The target is a viral ankyrin: MESFVIGQVFGDRNDRGDNFLHDICHHGCLSLLIRAWQWLDQTHNPLLQQFNYEGYQCVHIVARHHRGQKAVQLLEVLMELGADLNTPDRTSGSTALHLAVTYQDYELVTWMCQETSVNLEACDFSRLKAYQVAWKRNDLKMMDIFKKYHADCDQPYSSDSESEN

The starting nanobody, numbered sequentially along its chain: EVQLVESGGGLVKPGGSLRLSCAASGFTFSSYSMAWFRQAPGKEREFVSAIGRYGITRYARSVKGRFTISRDNAKNSLYLQMNSLRAEDTAVYYCAASKLPRYSEYTSEYDYWGQGTLVTVSS

Co-folded model of the target and the binder:
Amino acid sequence: MESFVIGQVFGDRNDRGDNFLHDICHHGCLSLLIRAWQWLDQTHNPLLQQFNYEGYQCVHIVARHHRGQKAVQLLEVLMELGADLNTPDRTSGSTALHLAVTYQDYELVTWMCQETSVNLEACDFSRLKAYQVAWKRNDLKMMDIFKKYHADCDQPYSSDSESEN
Amino acid sequence: EVQLVESGGGLVKPGGSLRLSCAASGFTFSSYSMAWFRQAPGKEREFVSAIGRYGITRYARSVKGRFTISRDNAKNSLYLQMNSLRAEDTAVYYCAASKLPRYSEYTSEYDYWGQGTLVTVSS
């Protein structure tokens, strides 16, 4: 494990374009993520802002692959390292919040709604806010979380068609 | 009742050192990000240093390399070791606490504040 992390410093990327921070976030090892900072400059960490070939930063990988309190803790460490939870991925324009909604991670969404730096109104490439993704999926529990935290709960501007079944 | 009580301020000559302490009570200290701010007469309160709940530290450019922030969760205490002090370090120093998992340089993101301790650097 340690030699894997050491050997993945700047410039080394796997077949998915992952750097060593991406790899740590895939594994979800909180202690290793915290320790990785000891090897990096505190000011700007370009690895933290780097996208892999699928268009993801570390924050997206966490929201995609981890759930609940584990995902929360990983994101908290990433934020301490300087990560921006509002960065859209390059594949669908999804923020970590959009991804949390997609994966029905109610605990993570609740935490993100409490986090003042999270932009509840960010739109993906389909011009959908995270609330509107929940609305289109008819996920009533998710919609109630957003309503509690005063998110703008408008229906999507661009519904797919004029008809519903 | 939440309390943050700073101590350790005083008069020191340029080039000297001081260690500030902040004793916390009334909340779960280990769950909070902690910071030091300072305010010189006639100026806005400015960020000095922060330490997250996971131990990651941040410093204002003006103090980096001279000041060291630390925390002791067993003692509910925050510390600031200040070395190589300069006249421009003269200010009231404030301890602050935030529920947010990340540090912030903005005073509005801190939930609790101490009363401050005066540091005077003068020959």

All structures and binding outcomes here are computed predictions, with no experiment behind them.

## Variant 1: I56N

Q: Ile56, in the binder's CDR2 loop, rests against the target's Trp37, Glu80 and Leu81. Briefly, what does I56N do to binding?

A: It greatly impairs predicted binding, and no reliable pose emerges. A polar amide probably makes a poor partner for tryptophan and leucine. The starting design remains our template, the best design so far.

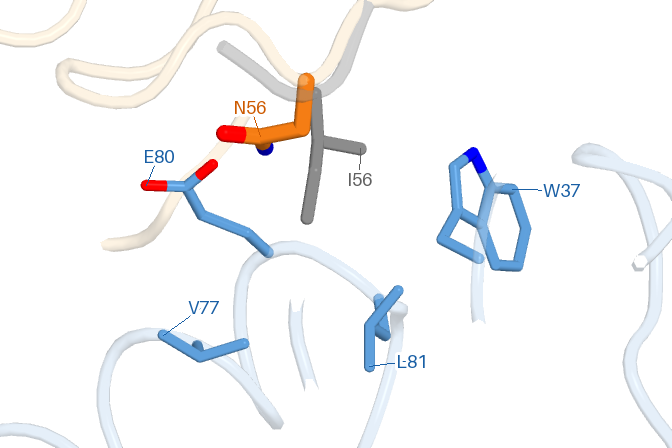
I56N overlaid on the template's pose, with the old side chain gray, the new one orange, and target Trp37, Glu80 and Leu81 blue. These views use one predicted model apiece and draw its polar contacts as dashes; some don't hold up in repeat predictions, and the text doesn't count them.

## Variant 2: I56F

Q: Is I56F, which sets an aromatic ring where isoleucine meets those same target residues, bad news for binding?

A: Yes, predicted binding suffers, and the pose is uncertain. The loss is smaller than with asparagine, suggesting that hydrophobicity helps but shape matters too. Ile56 stays.

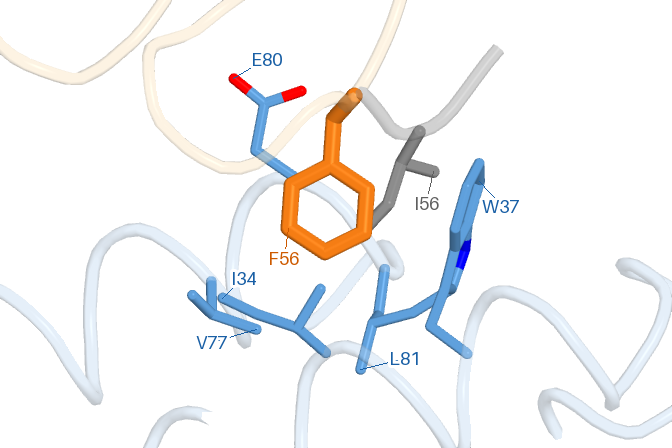
I56F with target Ile34, Trp37, Glu80 and Leu81.

## Variant 3: R58Y and P101R

Q: In CDR2, Arg58 hydrogen-bonds to the backbone of target Glu80 and Leu81. In CDR3, Pro101 lies against target Glu76, Met79 and Glu115. How does R58Y with P101R compare with the template?

A: It falls short in predicted affinity and is set aside. Without a dependable pose or either replacement tested alone, we cannot divide the blame.

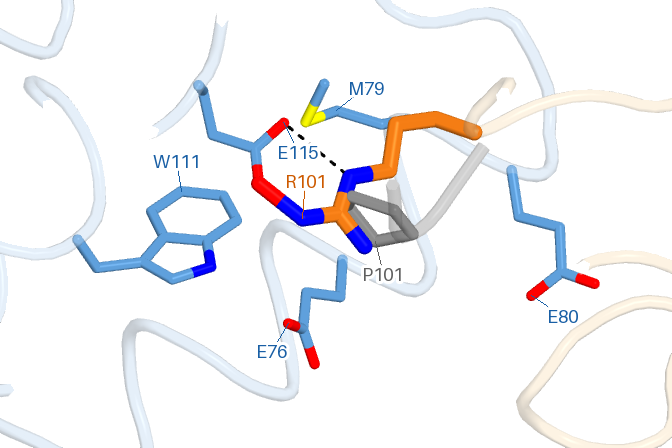
P101R with target Glu76, Met79 and Glu115.

## Variant 4: I56Y and P101M

Q: I56Y changes the binder's contact with target Trp37 and Leu81, and P101M its contact around target Met79. What happens to binding?

A: It is predicted to weaken sharply, and neither replacement is kept. The binder cannot be placed with confidence. Tyrosine may fit poorly, as phenylalanine seemed to, but methionine's share is unknown.

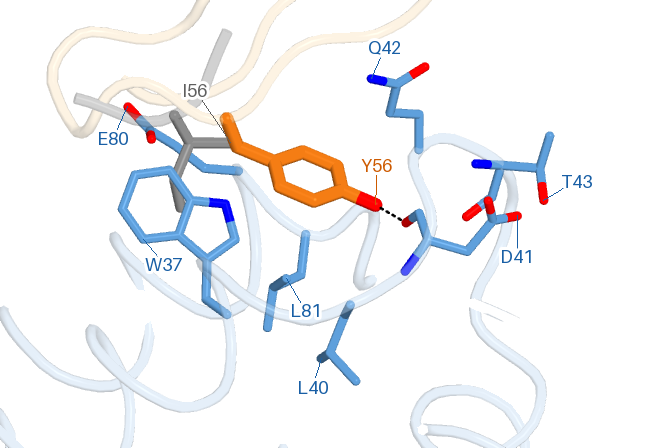
I56Y with target Trp37, Gln42, Glu80 and Leu81.

## Variant 5: R53I

Q: Arg53 in CDR2 forms a salt bridge with target Glu76 and a backbone hydrogen bond to target Glu80. Frankly, does R53I hurt?

A: Yes, modelled binding drops, so Arg53 stays. No clear pose results, but a branched hydrocarbon plausibly suits these acidic neighbours less than a long, positive side chain does.

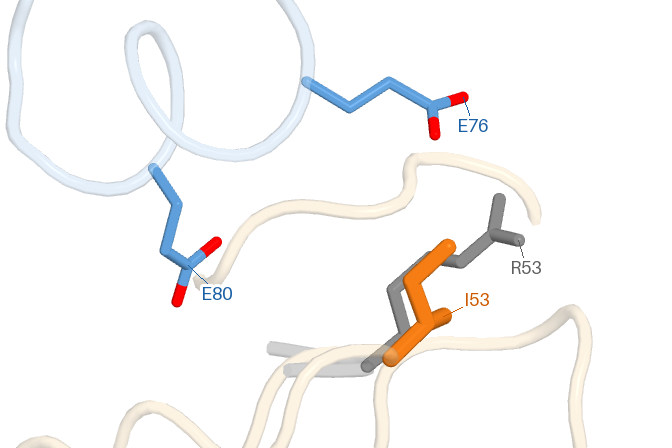
R53I with target Glu76 and Glu80.

## Variant 6: T57P

Q: Thr57 in CDR2 only grazes target Gln42. Take a moment: how should T57P compare with the template?

A: It outperforms the template by a wide margin in predicted affinity and takes its place. Pro57 sits against target Trp37, and binder Arg58 gains a hydrogen bond to the backbone of target Gln42. Proline's ring often pairs well with aromatic faces, and its restricted backbone may also steady the loop.

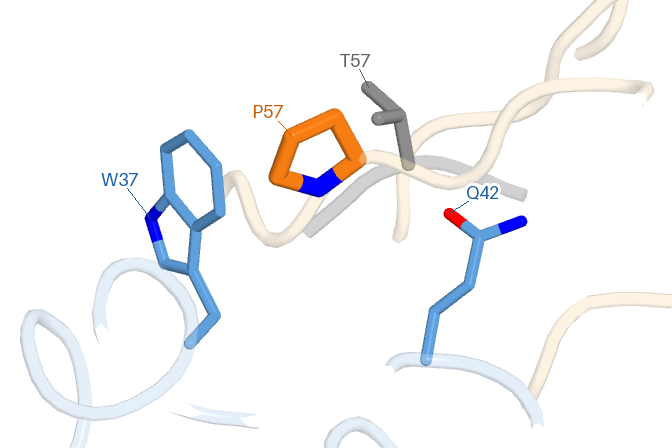
T57P with target Trp37 and Gln42.

## Variant 7: P57S

Q: P57S puts serine in place of the proline lying on target Trp37. In short, the effect on binding?

A: A large predicted loss, so Pro57 stays. Serine only brushes target Trp37 and Gln42, and binder Arg58 loses its hydrogen bond to the backbone of target Glu80. Serine and threonine both trail proline badly, which points to the ring's packing or rigidity.

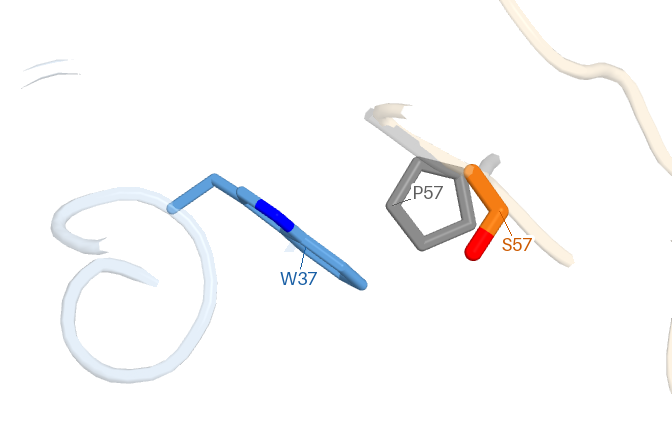
P57S with target Trp37.

## Variant 8: G55L and Y59V

Q: In CDR2, Gly55 skims target Trp37 and Glu80, while Tyr59 makes a backbone hydrogen bond to target Gln42. Does G55L with Y59V spell trouble?

A: Yes, computed binding suffers, and the pair is dropped. Leu55 still skims target Glu80 and Val59 keeps the backbone bond, so the contacts do not explain the loss.

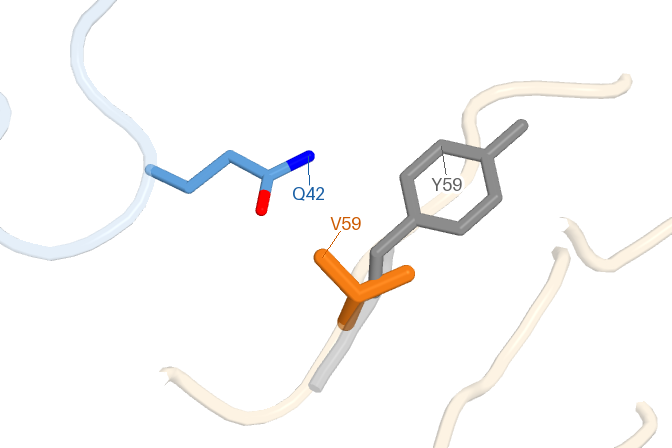
Y59V with target Gln42.

## Variant 9: G52H

Q: Gly52 in CDR2 has only a glancing contact with target Glu80. Where would you place G52H relative to the template?

A: Far below it in predicted affinity, with no trustworthy pose. Glycine, which we keep, may be needed because space is tight or because the loop takes a shape that other residues resist.

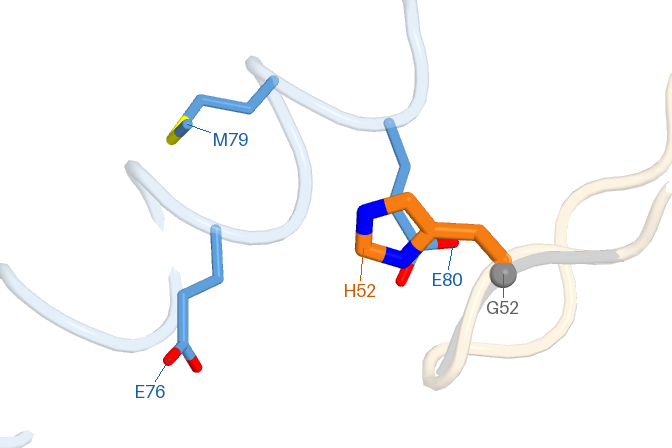
G52H overlaid on the template's pose, with target Glu76, Met79 and Glu80.

## Variant 10: G52S and Y54S

Q: Tyr54 in CDR2 nestles against target Ile34, Glu76, Val77 and Glu80, with a hydrogen bond to Glu76 and a backbone one to Glu80. What does Y54S do, together with G52S at the nearby glycine?

A: The pair severely impairs predicted binding and is not kept. The pose is unresolved. Losing the aromatic ring is a likely cost, though losing glycine could matter as much.

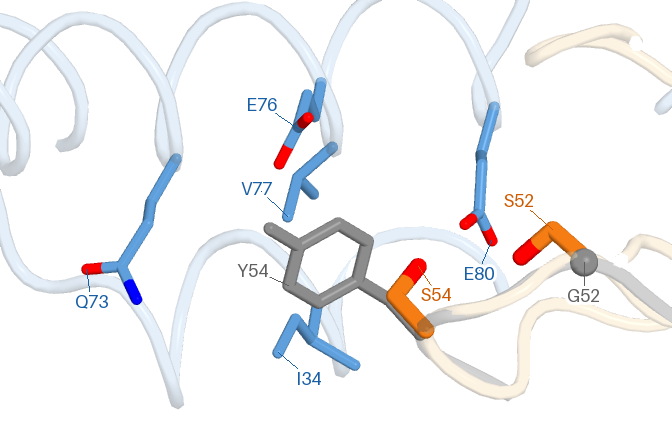
Y54S and G52S overlaid on the template's pose, with target Ile34, Glu76, Val77 and Glu80.

## Variant 11: Y54R

Q: Y54R puts a positive charge where tyrosine touches target Glu76 and Glu80, along with Ile34 and Val77. Is that bad news?

A: Yes, predicted binding falls steeply, with no convincing pose. Complementary charge apparently cannot stand in for a flat ring against this partly hydrophobic surface. Tyr54 stays.

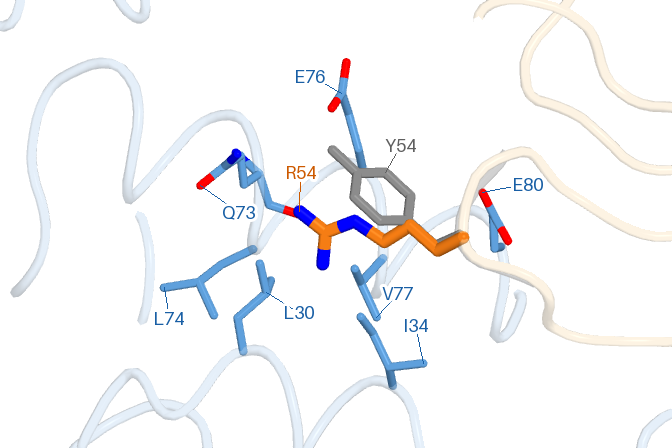
Y54R overlaid on the template's pose, with target Ile34, Glu76, Val77 and Glu80.

## Variant 12: Y103L

Q: Tyr103 in CDR3 makes no lasting contact with the target. How does Y103L measure up against the template?

A: It comes out ahead in predicted affinity and becomes the template. Leu103 lightly touches target Met79 and Glu80, while binder Arg58 loses its hydrogen bonds to the backbone of target Glu80 and Leu81. These contacts do not readily account for the gain.

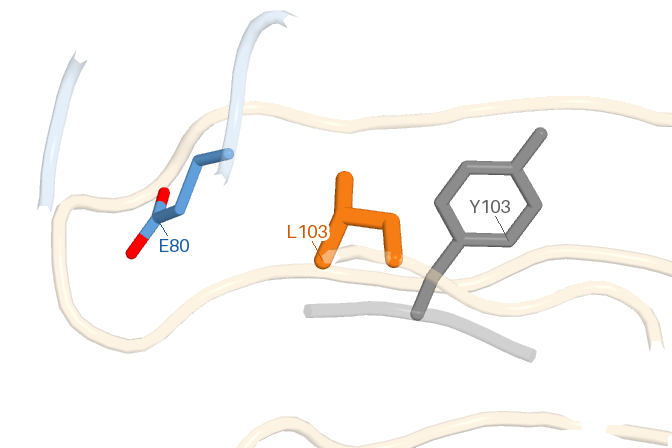
Y103L with target Glu80.

## Variant 13: S98T

Q: Ser98 in CDR3 has no consistent partner on the target. Briefly, S98T and binding?

A: Essentially no predicted effect, so the template keeps serine. Threonine finds no steady contact either, and its extra methyl group presumably changes little.

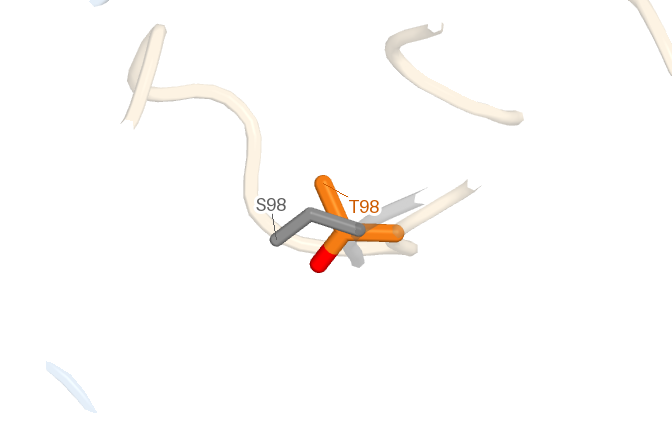
S98T, with no target residue near enough to draw.

## Variant 14: P101F and Y106E

Q: In the template's CDR3, Pro101 leans on target Met79 and Glu115, while Tyr106 has no stable target contact. Is P101F with Y106E bad news for binding?

A: No, good news: predicted binding rises, and both replacements join the template. Phe101 lies against target Glu76 and Met79, binder Glu106 makes no steady contact, and binder Arg53 loses its salt bridge to target Glu76. An aromatic ring beside methionine is often favorable, but neither replacement is tested alone, so the credit belongs to the pair.

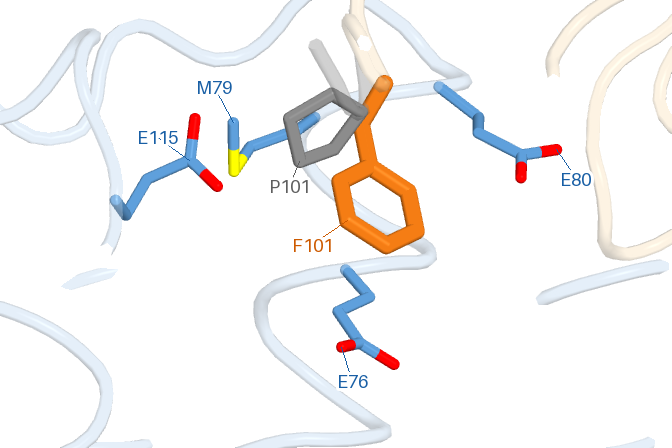
P101F with target Glu76, Met79, Glu80 and Glu115.

## Variant 15: Y54R

Q: Binder Tyr54 still meets target Ile34, Glu76, Val77 and Glu80. With CDR3 altered, how does Y54R compare with the current template?

A: It falls far short in predicted affinity and again lacks a reliable pose. The preference for tyrosine, which stays, seems to survive the CDR3 changes.

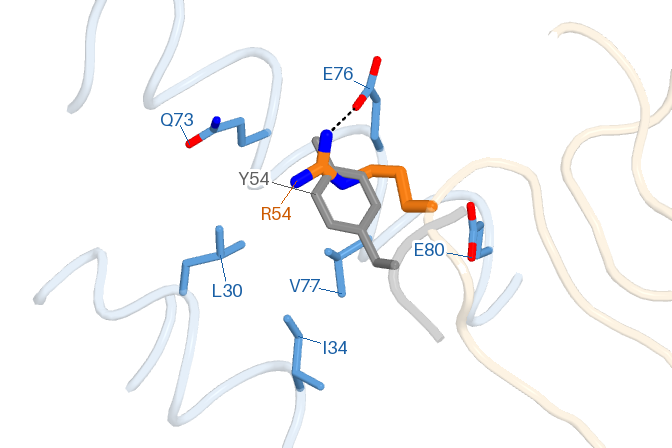
Y54R with target Leu30, Ile34, Glu76, Val77 and Glu80.

## Variant 16: Y54H

Q: Y54H offers a different ring to the same target patch, where tyrosine hydrogen-bonds to Glu76 and Glu80. The effect on binding?

A: It impairs predicted binding, though less than arginine does, and Tyr54 stays. Histidine keeps the same neighbours and hydrogen bonds, so these alone cannot explain the drop. Its smaller, more polar ring may cover target Ile34 and Val77 less well.

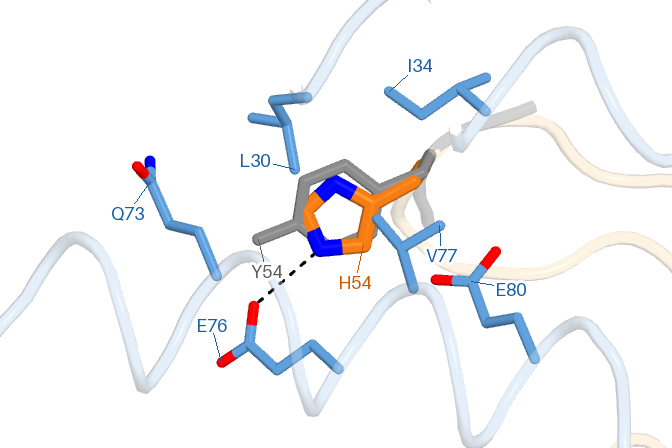
Y54H with target Ile34, Glu76, Val77 and Glu80.

## Variant 17: R58E

Q: Binder Arg58 now lies along target Gln42 and hydrogen-bonds to its backbone. Frankly, does R58E cost anything?

A: Yes, expected binding suffers, and arginine is retained. Glu58 scarcely reaches target Gln42, probably because glutamate is shorter and cannot donate a hydrogen bond to a backbone carbonyl.

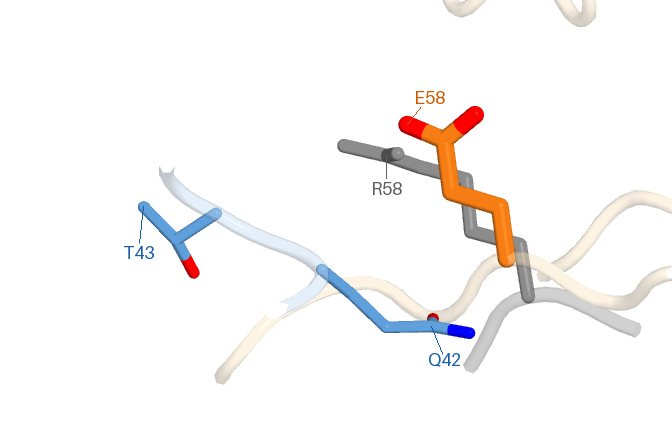
R58E with target Gln42 and Thr43.

## The design and its target

The best design overall carries T57P, P101F, Y103L and Y106E, and is predicted to bind far better than the start.

Its sequence: EVQLVESGGGLVKPGGSLRLSCAASGFTFSSYSMAWFRQAPGKEREFVSAIGRYGIPRYARSVKGRFTISRDNAKNSLYLQMNSLRAEDTAVYYCAASKLFRLSEETSEYDYWGQGTLVTVSS

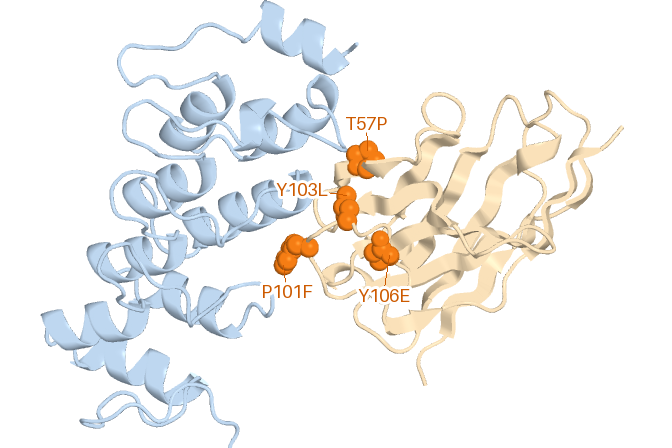
The whole final complex, with the target pale blue, the binder pale orange, and side chains that differ from the start as orange spheres.

The predictions favor an interface carried mainly by the binder's CDR2. They prefer tyrosine at 54 against the helical surface formed by target Ile34, Glu76, Val77 and Glu80, an aliphatic isoleucine at 56 against target Trp37 and Leu81, and proline at 57 on that same tryptophan. Arginine at 58 and the backbone at 59 supply hydrogen bonds to Gln42 in a target loop. Glycine at 52 and arginine at 53 are worth keeping, although the best design manages without the latter's salt bridge.

In CDR3, the predictions favor leucine at 103 and, as a pair, glutamate at 106 with phenylalanine at 101, whose ring meets target Glu76 and Met79.

They argue against bulk at binder position 52, a polar or aromatic residue at 56, a small hydroxyl side chain at 57, and negative charge at 58. They also disfavor trading Tyr54 for a smaller ring or for arginine, however acidic its surroundings look.